Interviewer: The target is a DUF3219 family protein from Bacillales: MAKQVILNGNRIDVYNYKEETVAEKGEQAIHLSFDFKVSHQEYHDITTLLYDLYFDVSVPEDALEFRGMIDKYYTSLTNLYEEDAVGEFHLELKETDGEED

The starting antibody Fv, numbered sequentially along each chain, is: VH: EVQLVESGGGLVQPGRSLRLSCTTSGFTNPLTTDSWFRQAPGKGLEWVGFIRDKAAGGTAEYAAFVKGRFTISRDDSRSIAYLQMTSLKPEDTAVYYCSRAHRFNPYFEYWGQGTLVTVSS VL: DILMTQTPLSLSVTPGQPASISCKSSQSIVNEFGVTLLYWYLQKPGQSPQLLIYEVSKRASGVPERFSGSGSGTDFTLKIRRVEAEDVGVYYCMQSLETPYTFGQGTKVEIK

Computed backbone of the complex, before any changes:
């Protein structure tokens, strides 16, 4: 079953999904980590979305909703071999108090 | 509105050190890449190095001519990027520019006015 | 390192006439998302560089429509349909696919 993460209402099909609760500053905070593929046609829309400072994050399959921000990111090629290589984003989100951070 | 202002340039003797600052304003999102470029008198533009934002790893990369002499850092709480130059040589004489790019498309839309570094005995 | 080669290195143009500047990269400058990371800058006399064109053909904010970029593969072109006096300066192409980021040698554009 494909896992989905929704960022500011934008649905993303993800893989290598990991969900943690981490103690930070004496409070419990949600951390997500996942990968997703991005086609050339999707690139502009995805990069525009990720330019936002804060995200309303939803993971419907886990009944999880929180306000988060990007903690880590990088891009890469999928597949080390040329014939099927596509662009990929790795994204890590952390729960935040929103705009005051 | 985005603004970048370089400062810290001046006349220094070979072998000395100098720290340049780039003060930015108008960027509300810290997910950026800060670059330094230089231009020797009468010459073309040359990339010096850059530093990534913390979420991208906070790492820096440098042109080969730097050879460990320069260090780029940034202080996001003050919106300042730094270029620490040591072991300065006459060939480092140039106008130094800072520039900031979006996190996914480093096309360097915004440049400061530049600060002159002259390395001479 | 990716070498960026500009031609011509100097160009003298009658006002109102077109100008064309070529830039060639020594290898592909296309990233993993199919975006070609080629840029054009203008440095007017006594000023800092200003971005004209990004991603081969996209005009930066406030850049007049007389400027256009095109190209594919490793060959790229900046065109000015009708050169105006304010277009005088040195034009640079640049790539940002990989470090070190590299510029062409520059093309000095003069009137007459």
């Amino acid at each position: 079953m494909a896992k989905q993460v929704i960022l500011n209402g934008n649905r993303i099909d993800v893989y290598n999904y990991k969900e943690e609760t981490v103690a930070e500053k004496g409070e419990q905070a949600i951390h997500l980590s996942f990968d997703f593929k991005v086609s050339h046609q999707e690139y502009h829309d995805i990069t525009t979305l990720l330019y936002d400072l804060y995200f309303d994050v939803s993971v419907p399959e886990d009944a999880l909703e929180f306000r988060g921000m990007i903690d880590k990111y990088y891009t890469s090629l999928t597949n080390l071999y040329e014939e099927d290589a596509v662009g990929e984003f790795h994204l890590e989100l952390k729960e935040t108090d929103g705009e005051e951070d | 509105e985005v603004q970048l202002v370089e400062s810290g340039g001046g006349l220094v003797q070979p072998g000395r050190s100098l720290r340049l600052s780039c003060t930015t304003s108008g960027f509300t999102n810290p997910l950026t890449t800060d670059s330094w470029f230089r231009q020797a008198p009468g010459k073309g533009l040359e990339w010096v190095g850059f530093i990534r934002d913390k979420a991208a790893g906070g790492t820096a990369e440098y042109a080969a001519f730097v050879k460990g002499r320069f260090t780029i850092s940034r202080d996001d709480s003050r919106s300042i990027a730094y270029l620490q130059m040591t072991s300065l040589k006459p060939e480092d004489t140039a106008v130094y520019y800072c520039s900031r790019a979006h996190r996914f498309n480093p096309y360097f839309e915004y440049w400061g006015q530049g600060t002159l570094v002259t390395v001479s005995s | 390192d990716i070498l960026m080669t500009q031609t011509p290195l100097s160009l003298s143009v009658t006002p109102g006439q077109p100008a064309s500047i070529s830039c060639k990269s020594s290898q592909s400058i296309v990233n993993e998302f199919g975006v070609t990371l080629l840029y054009w800058y203008l440095q007017k006399p006594g000023q800092s560089p200003q971005l004209l064109i990004y991603e081969v053909s996209k005009r930066a904010s406030g850049v007049p429509e007389r400027f256009s970029g095109s190209g594919s593969g490793t060959d790229f072109t900046l065109k000015i349909r009708r050169v105006e006096a304010e277009d005088v300066g040195v034009y640079y192409c640049m790539q940002s696919l990989e470090t070190p980021y590299t510029f062409g040698q520059g093309t000095k554009v003069e009137i007459k």

Designer: Every structure and binding outcome here is a computed prediction, not a measurement.

Interviewer: What happens with VH A56H in CDR-H2 and VH F104H in CDR-H3?

Designer: Predicted affinity decreases sharply. In the starting design, VH Ala56 rests against the target's Tyr73, while VH Phe104 lies among the target's Thr47, Leu50, Tyr73 and Phe89 and hydrogen-bonds through its backbone to the target's Tyr43. The mutant has no reliable pose. Histidine may be too polar for that largely hydrophobic patch, or too big to replace the alanine. The start remains the current lead.

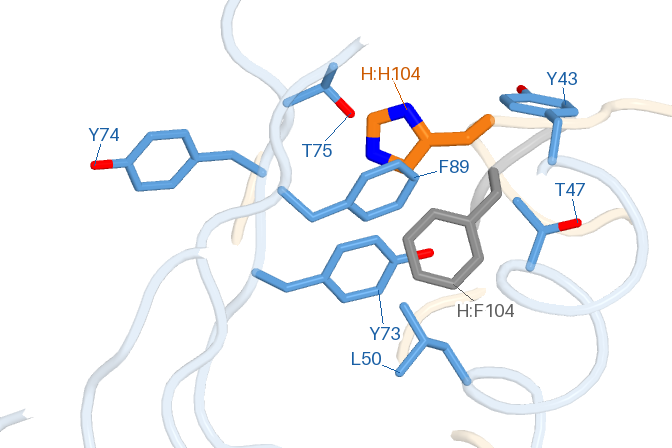
VH F104H near target Tyr43, Leu50, Tyr73 and Phe89, with the old side chain gray, the new one orange and target residues blue. Dashes in these pictures mark polar contacts in a single prediction; some don't hold up in repeat predictions, and the text doesn't count them.

Interviewer: And VL G34Y with VL V35P, in CDR-L1?

Designer: The pair is computed to be highly unfavorable. The VL Gly34 backbone hydrogen-bonds to target His40, and VL Val35 leans on target Tyr43. The mutant cannot be placed with confidence. Losing a flexible glycine or adding a rigid proline could each distort the loop.

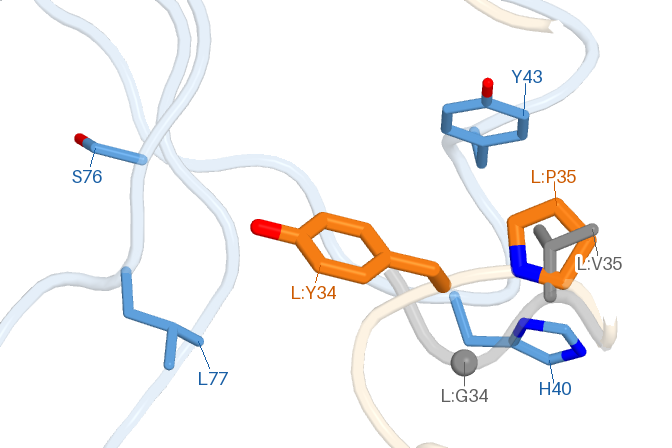
VL G34Y and V35P, overlaid on the earlier pose, near target His40 and Tyr43.

Interviewer: What about VL E32S, in the same loop?

Designer: The modelled interaction gets much weaker. VL Glu32 hydrogen-bonds to target Thr75, lies against target Leu77 and pairs backbone to backbone with target Gly87. With serine the pose is uncertain, perhaps because this version of the binder depends on glutamate's longer reach.

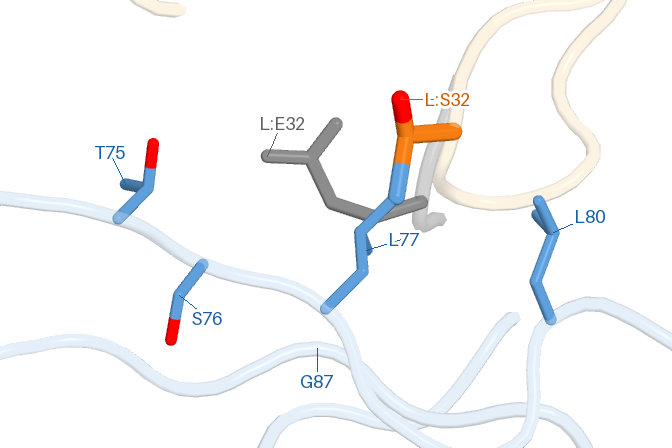
VL E32S beside target Thr75, Leu77 and Gly87.

Interviewer: How does VH F104G fare?

Designer: It scores far below the current lead, with no dependable pose. Glycine removes the ring that sits between the target's helix residues Thr47 and Leu50 and its strand residues Tyr73 and Phe89. Together with the histidine mutant, this suggests the site needs a large hydrophobic side chain.

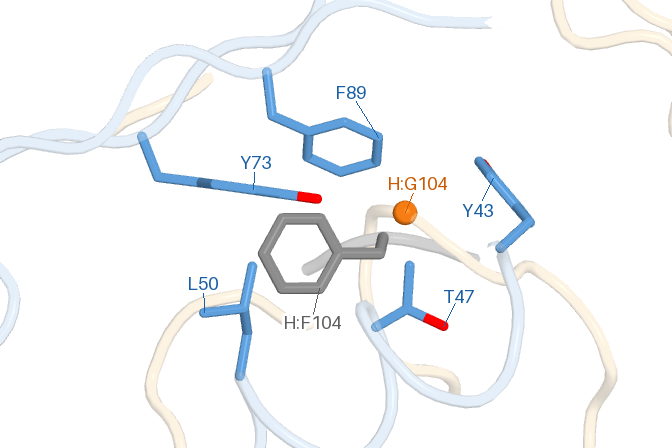
VH F104G among target Thr47, Leu50, Tyr73 and Phe89.

Interviewer: What does VL S96A do in CDR-L3?

Designer: Predicted affinity increases, and this mutant becomes the current lead. Neither serine nor alanine touches the target consistently. Elsewhere, VH Asn29 settles against target Tyr51, Asp52 and Leu53, while VH Arg103 loses its packing with target Tyr51. Any effect is presumably indirect.

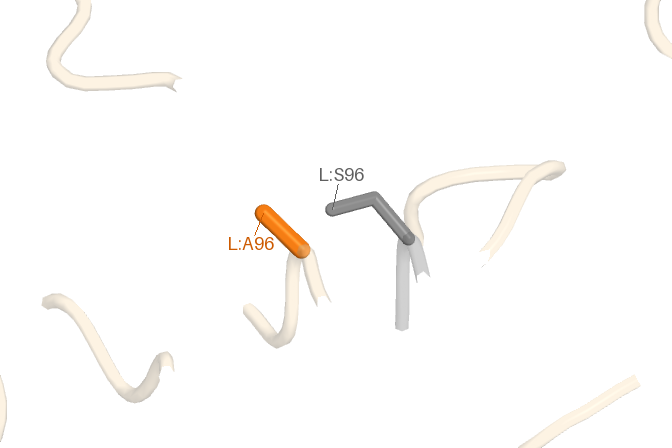
VL S96A, with no target residue close enough to draw.

Interviewer: Next, VH A55G in CDR-H2 with VL Y54F in the framework?

Designer: These are predicted to be strongly deleterious. VH Ala55 contacts Ile70 and Tyr73 in the target's strands and makes a backbone hydrogen bond with that tyrosine. VL Tyr54 touches and hydrogen-bonds to target His44. No convincing pose remains. Glycine may loosen the loop, and phenylalanine lacks the hydroxyl, so either edit could be responsible.

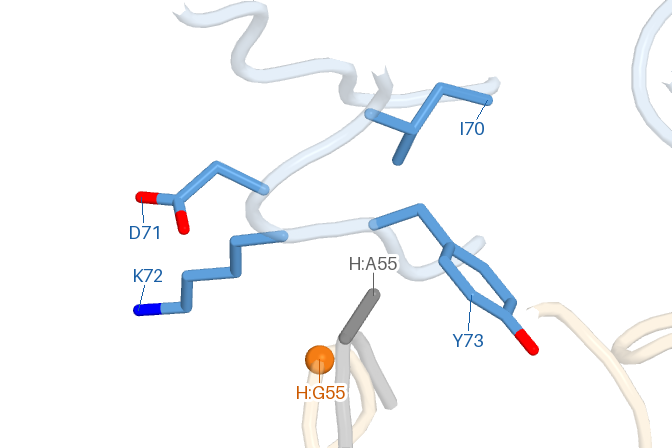
VH A55G, overlaid on the earlier pose, beside target Ile70 and Tyr73.

Interviewer: And VH A56Y by itself?

Designer: The modelled interaction becomes far weaker. The methyl group of VH Ala56 sits against target Tyr73, and the mutant has no trustworthy placement. Both rings tried here accompany large predicted losses, so I infer that space is tight.

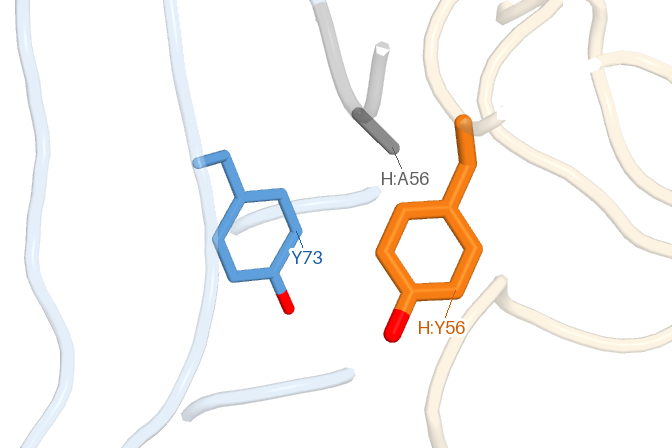
VH A56Y next to target Tyr73.

Interviewer: What does VL E32S do now that VL S96A is present?

Designer: It again scores far below the current lead. VL Glu32 still engages target Thr75, Leu77 and Gly87, and shortening it once more leaves the pose unresolved.

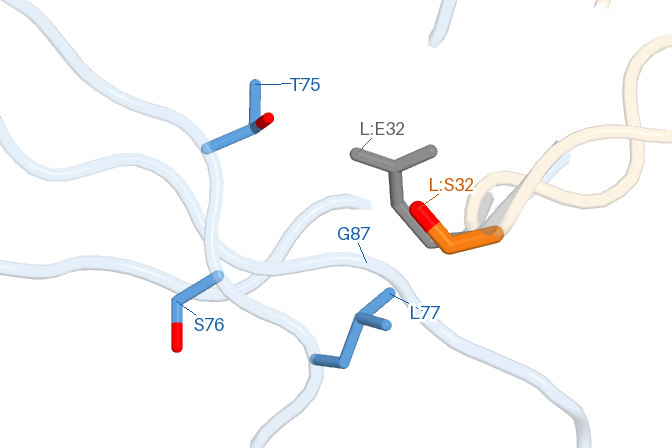
VL E32S near target Thr75, Ser76, Leu77 and Gly87.

Interviewer: How about VH L31R in CDR-H1?

Designer: That edit is computed to be very unfavorable. VH Leu31 makes a hydrophobic contact with Leu53 in a target loop. Arginine gives no reliable pose, plausibly because a long, charged side chain is a poor partner for leucine.

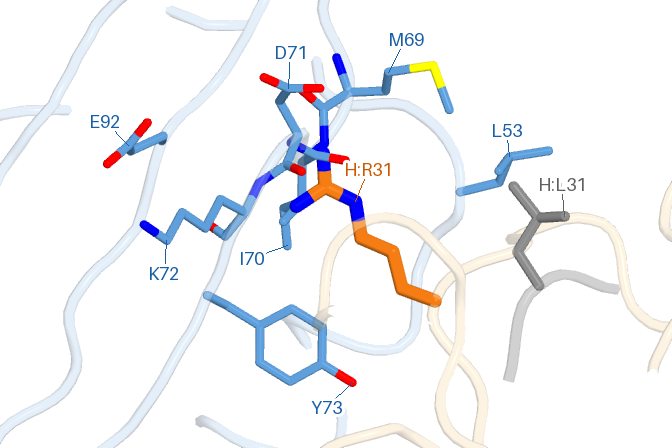
VH L31R, overlaid on the earlier pose, near target Leu53, Ile70 and Tyr73.

Interviewer: And VH D53S in CDR-H2 with VH A101P in CDR-H3?

Designer: Predicted affinity decreases steeply. VH Asp53 lies against target Tyr73 and hydrogen-bonds to it, whereas VH Ala101 only grazes target Tyr51. The mutant's placement is uncertain. Serine may be too short to keep the bond, or proline may bend CDR-H3.

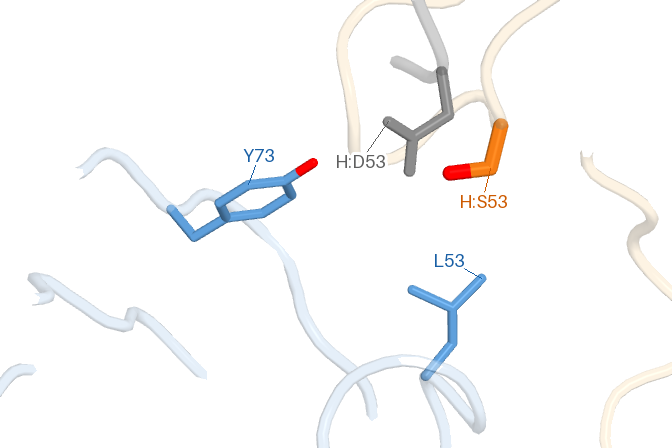
VH D53S with target Leu53 and Tyr73.

Interviewer: What comes of VH N29Y in CDR-H1 with VL V35A in CDR-L1?

Designer: The mutant scores well below the current lead, without a credible pose. VH Asn29 hydrogen-bonds to the backbone of target Tyr51, which a bulky tyrosine probably cannot reproduce. Alanine also offers target Tyr43 less surface than VL Val35 does. The two effects cannot be separated.

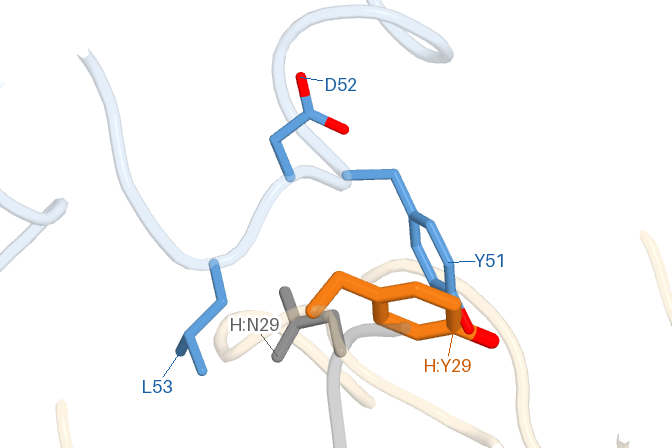
VH N29Y, overlaid on the earlier pose, beside target Tyr51, Asp52 and Leu53.

Interviewer: And VL F33T in CDR-L1?

Designer: It is predicted to be severely deleterious. VL Phe33 nestles among the target's Val38, Tyr43, Thr75, Gly87, Glu88 and Phe89. With threonine, no pose is well supported. A small, polar side chain likely leaves this partly aromatic pocket unfilled.

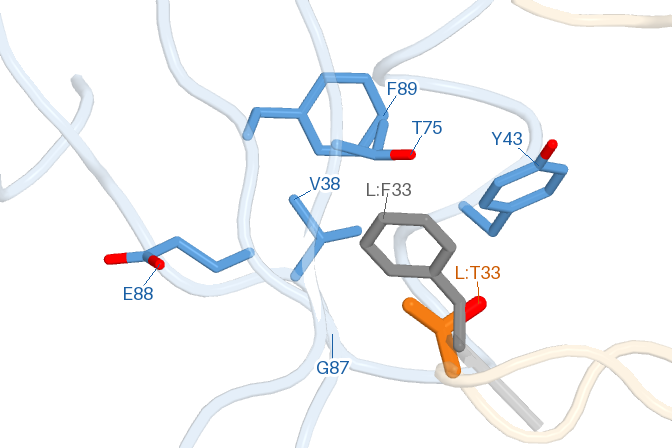
VL F33T, overlaid on the earlier pose, among target Val38, Tyr43, Thr75 and Phe89.

Interviewer: What about combining VH R103S with VL E32S, VL L37V and VL P100S?

Designer: The modelled interaction gets stronger, and all four edits enter the current lead. In CDR-H3, VH Arg103 lies against target Ile70 and Tyr73, while serine only brushes the tyrosine. VL Ser32 keeps the contact with target Leu77 but loses glutamate's hydrogen bonds. VL positions 37 and 100, in CDR-L1 and CDR-L3, have no lasting target contact before or after.

Elsewhere, VH Leu31 gains target Tyr51 as VH Thr32 loses it, and VH Asn29 lets go of target Asp52 and Leu53. These contacts don't explain the gain. Since VL E32S alone is twice computed to be very unfavorable, its effect seems to depend on the accompanying edits.

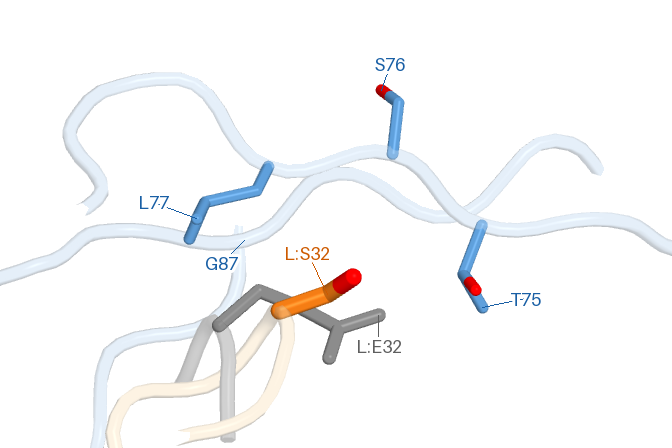
VL E32S with target Thr75, Ser76, Leu77 and Gly87.

Interviewer: How do VH T32S in CDR-H1 and VH N105E in CDR-H3 fare?

Designer: The pair is computed to be favorable and is carried forward. VH Asn105 only skims the target helix at Tyr43, His44 and Thr47, whereas glutamate hydrogen-bonds to target Thr47 and rests against target Tyr51. VH Ser32 gives up threonine's faint contact with that tyrosine, and the VL Phe33 backbone gains a hydrogen bond to target His40. Glutamate's extra reach may help, though no mutant tests it alone.

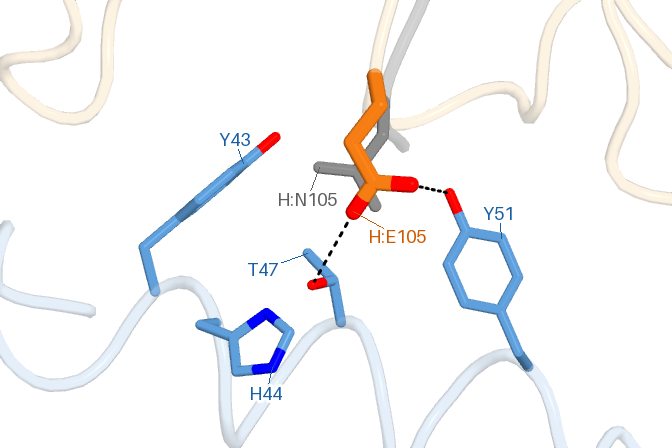
VH N105E beside target Tyr43, His44, Thr47 and Tyr51.

Interviewer: And VH G58Y in CDR-H2 with VH Y107S in CDR-H3?

Designer: This mutant scores above the current lead and replaces it. Neither position holds a steady target contact, before or after. A hydrogen bond appears between VL Lys58 and target His44, which may reflect a shift in the loops, but the contacts give no direct explanation.

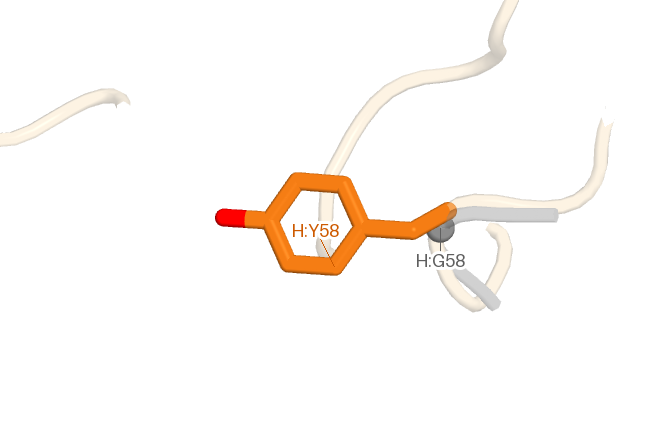
VH G58Y, with no target residue near enough to draw.

Interviewer: What about VH P30G in CDR-H1 with VH S103I in CDR-H3?

Designer: Predicted affinity decreases greatly, so the current lead stands. Isoleucine packs against target Tyr73, which serine hardly reaches. However, glycine only grazes target Leu53, where VH Pro30 makes a firm contact. VH Leu31 moves from target Tyr51 and Leu53 to target Ile70 and Tyr73, and VH Asn29 loses its hydrogen bond. Proline may hold CDR-H1 in shape, or isoleucine may displace that loop.

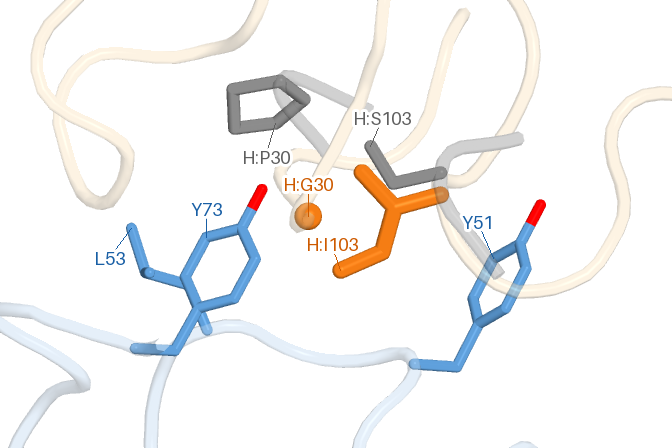
VH S103I and P30G near target Tyr51, Leu53 and Tyr73.

Interviewer: Which design comes out best overall?

Designer: The one carrying VH T32S, G58Y, R103S, N105E and Y107S, with VL E32S, L37V, S96A and P100S. It scores far above the start, and its predicted interface is confident.

Its sequence is: VH: EVQLVESGGGLVQPGRSLRLSCTTSGFTNPLSTDSWFRQAPGKGLEWVGFIRDKAAGYTAEYAAFVKGRFTISRDDSRSIAYLQMTSLKPEDTAVYYCSRAHSFEPSFEYWGQGTLVTVSS VL: DILMTQTPLSLSVTPGQPASISCKSSQSIVNSFGVTVLYWYLQKPGQSPQLLIYEVSKRASGVPERFSGSGSGTDFTLKIRRVEAEDVGVYYCMQALETSYTFGQGTKVEIK

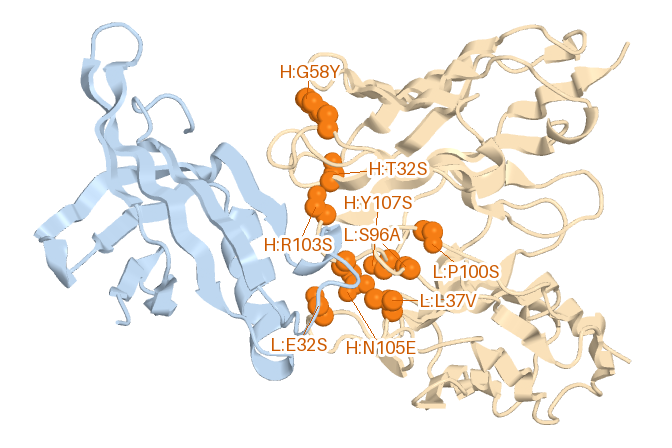
The whole final complex, with the target pale blue, the binder pale orange and side chains that differ from the start as orange spheres.

Interviewer: What does this target want from a binder?

Designer: The predictions favor two large aromatic anchors: VH Phe104 against target Thr47, Leu50, Tyr51, Tyr73 and Phe89, and VL Phe33 against target Val38, Tyr43, Thr75, Leu77 and Phe89, with VL Val35 also covering target Tyr43. At target Tyr73, they favor small side chains at VH 55 and 56 and a hydrogen bond from VH Asp53. Around target Tyr51 and Leu53, they favor the amide of VH Asn29 and nonpolar VH Pro30 and Leu31.

Polar partners complete the final model. VL Glu55 and VL Lys58 hydrogen-bond to target His44, and VL Ser32 to target Ser76 and Gly87, although that serine is tolerated only alongside other edits. The bond from VH Glu105 to target Thr47 does not persist, so it looks less central.

The predictions argue against shrinking either anchor, adding bulk at VH 56 or putting arginine at VH 31. They also suggest caution with glycine or proline swaps at contacting loop positions, though most of those come paired with other edits. Every predicted gain includes an edit at a position with little or no target contact, so such positions are worth varying while the anchors stay in place.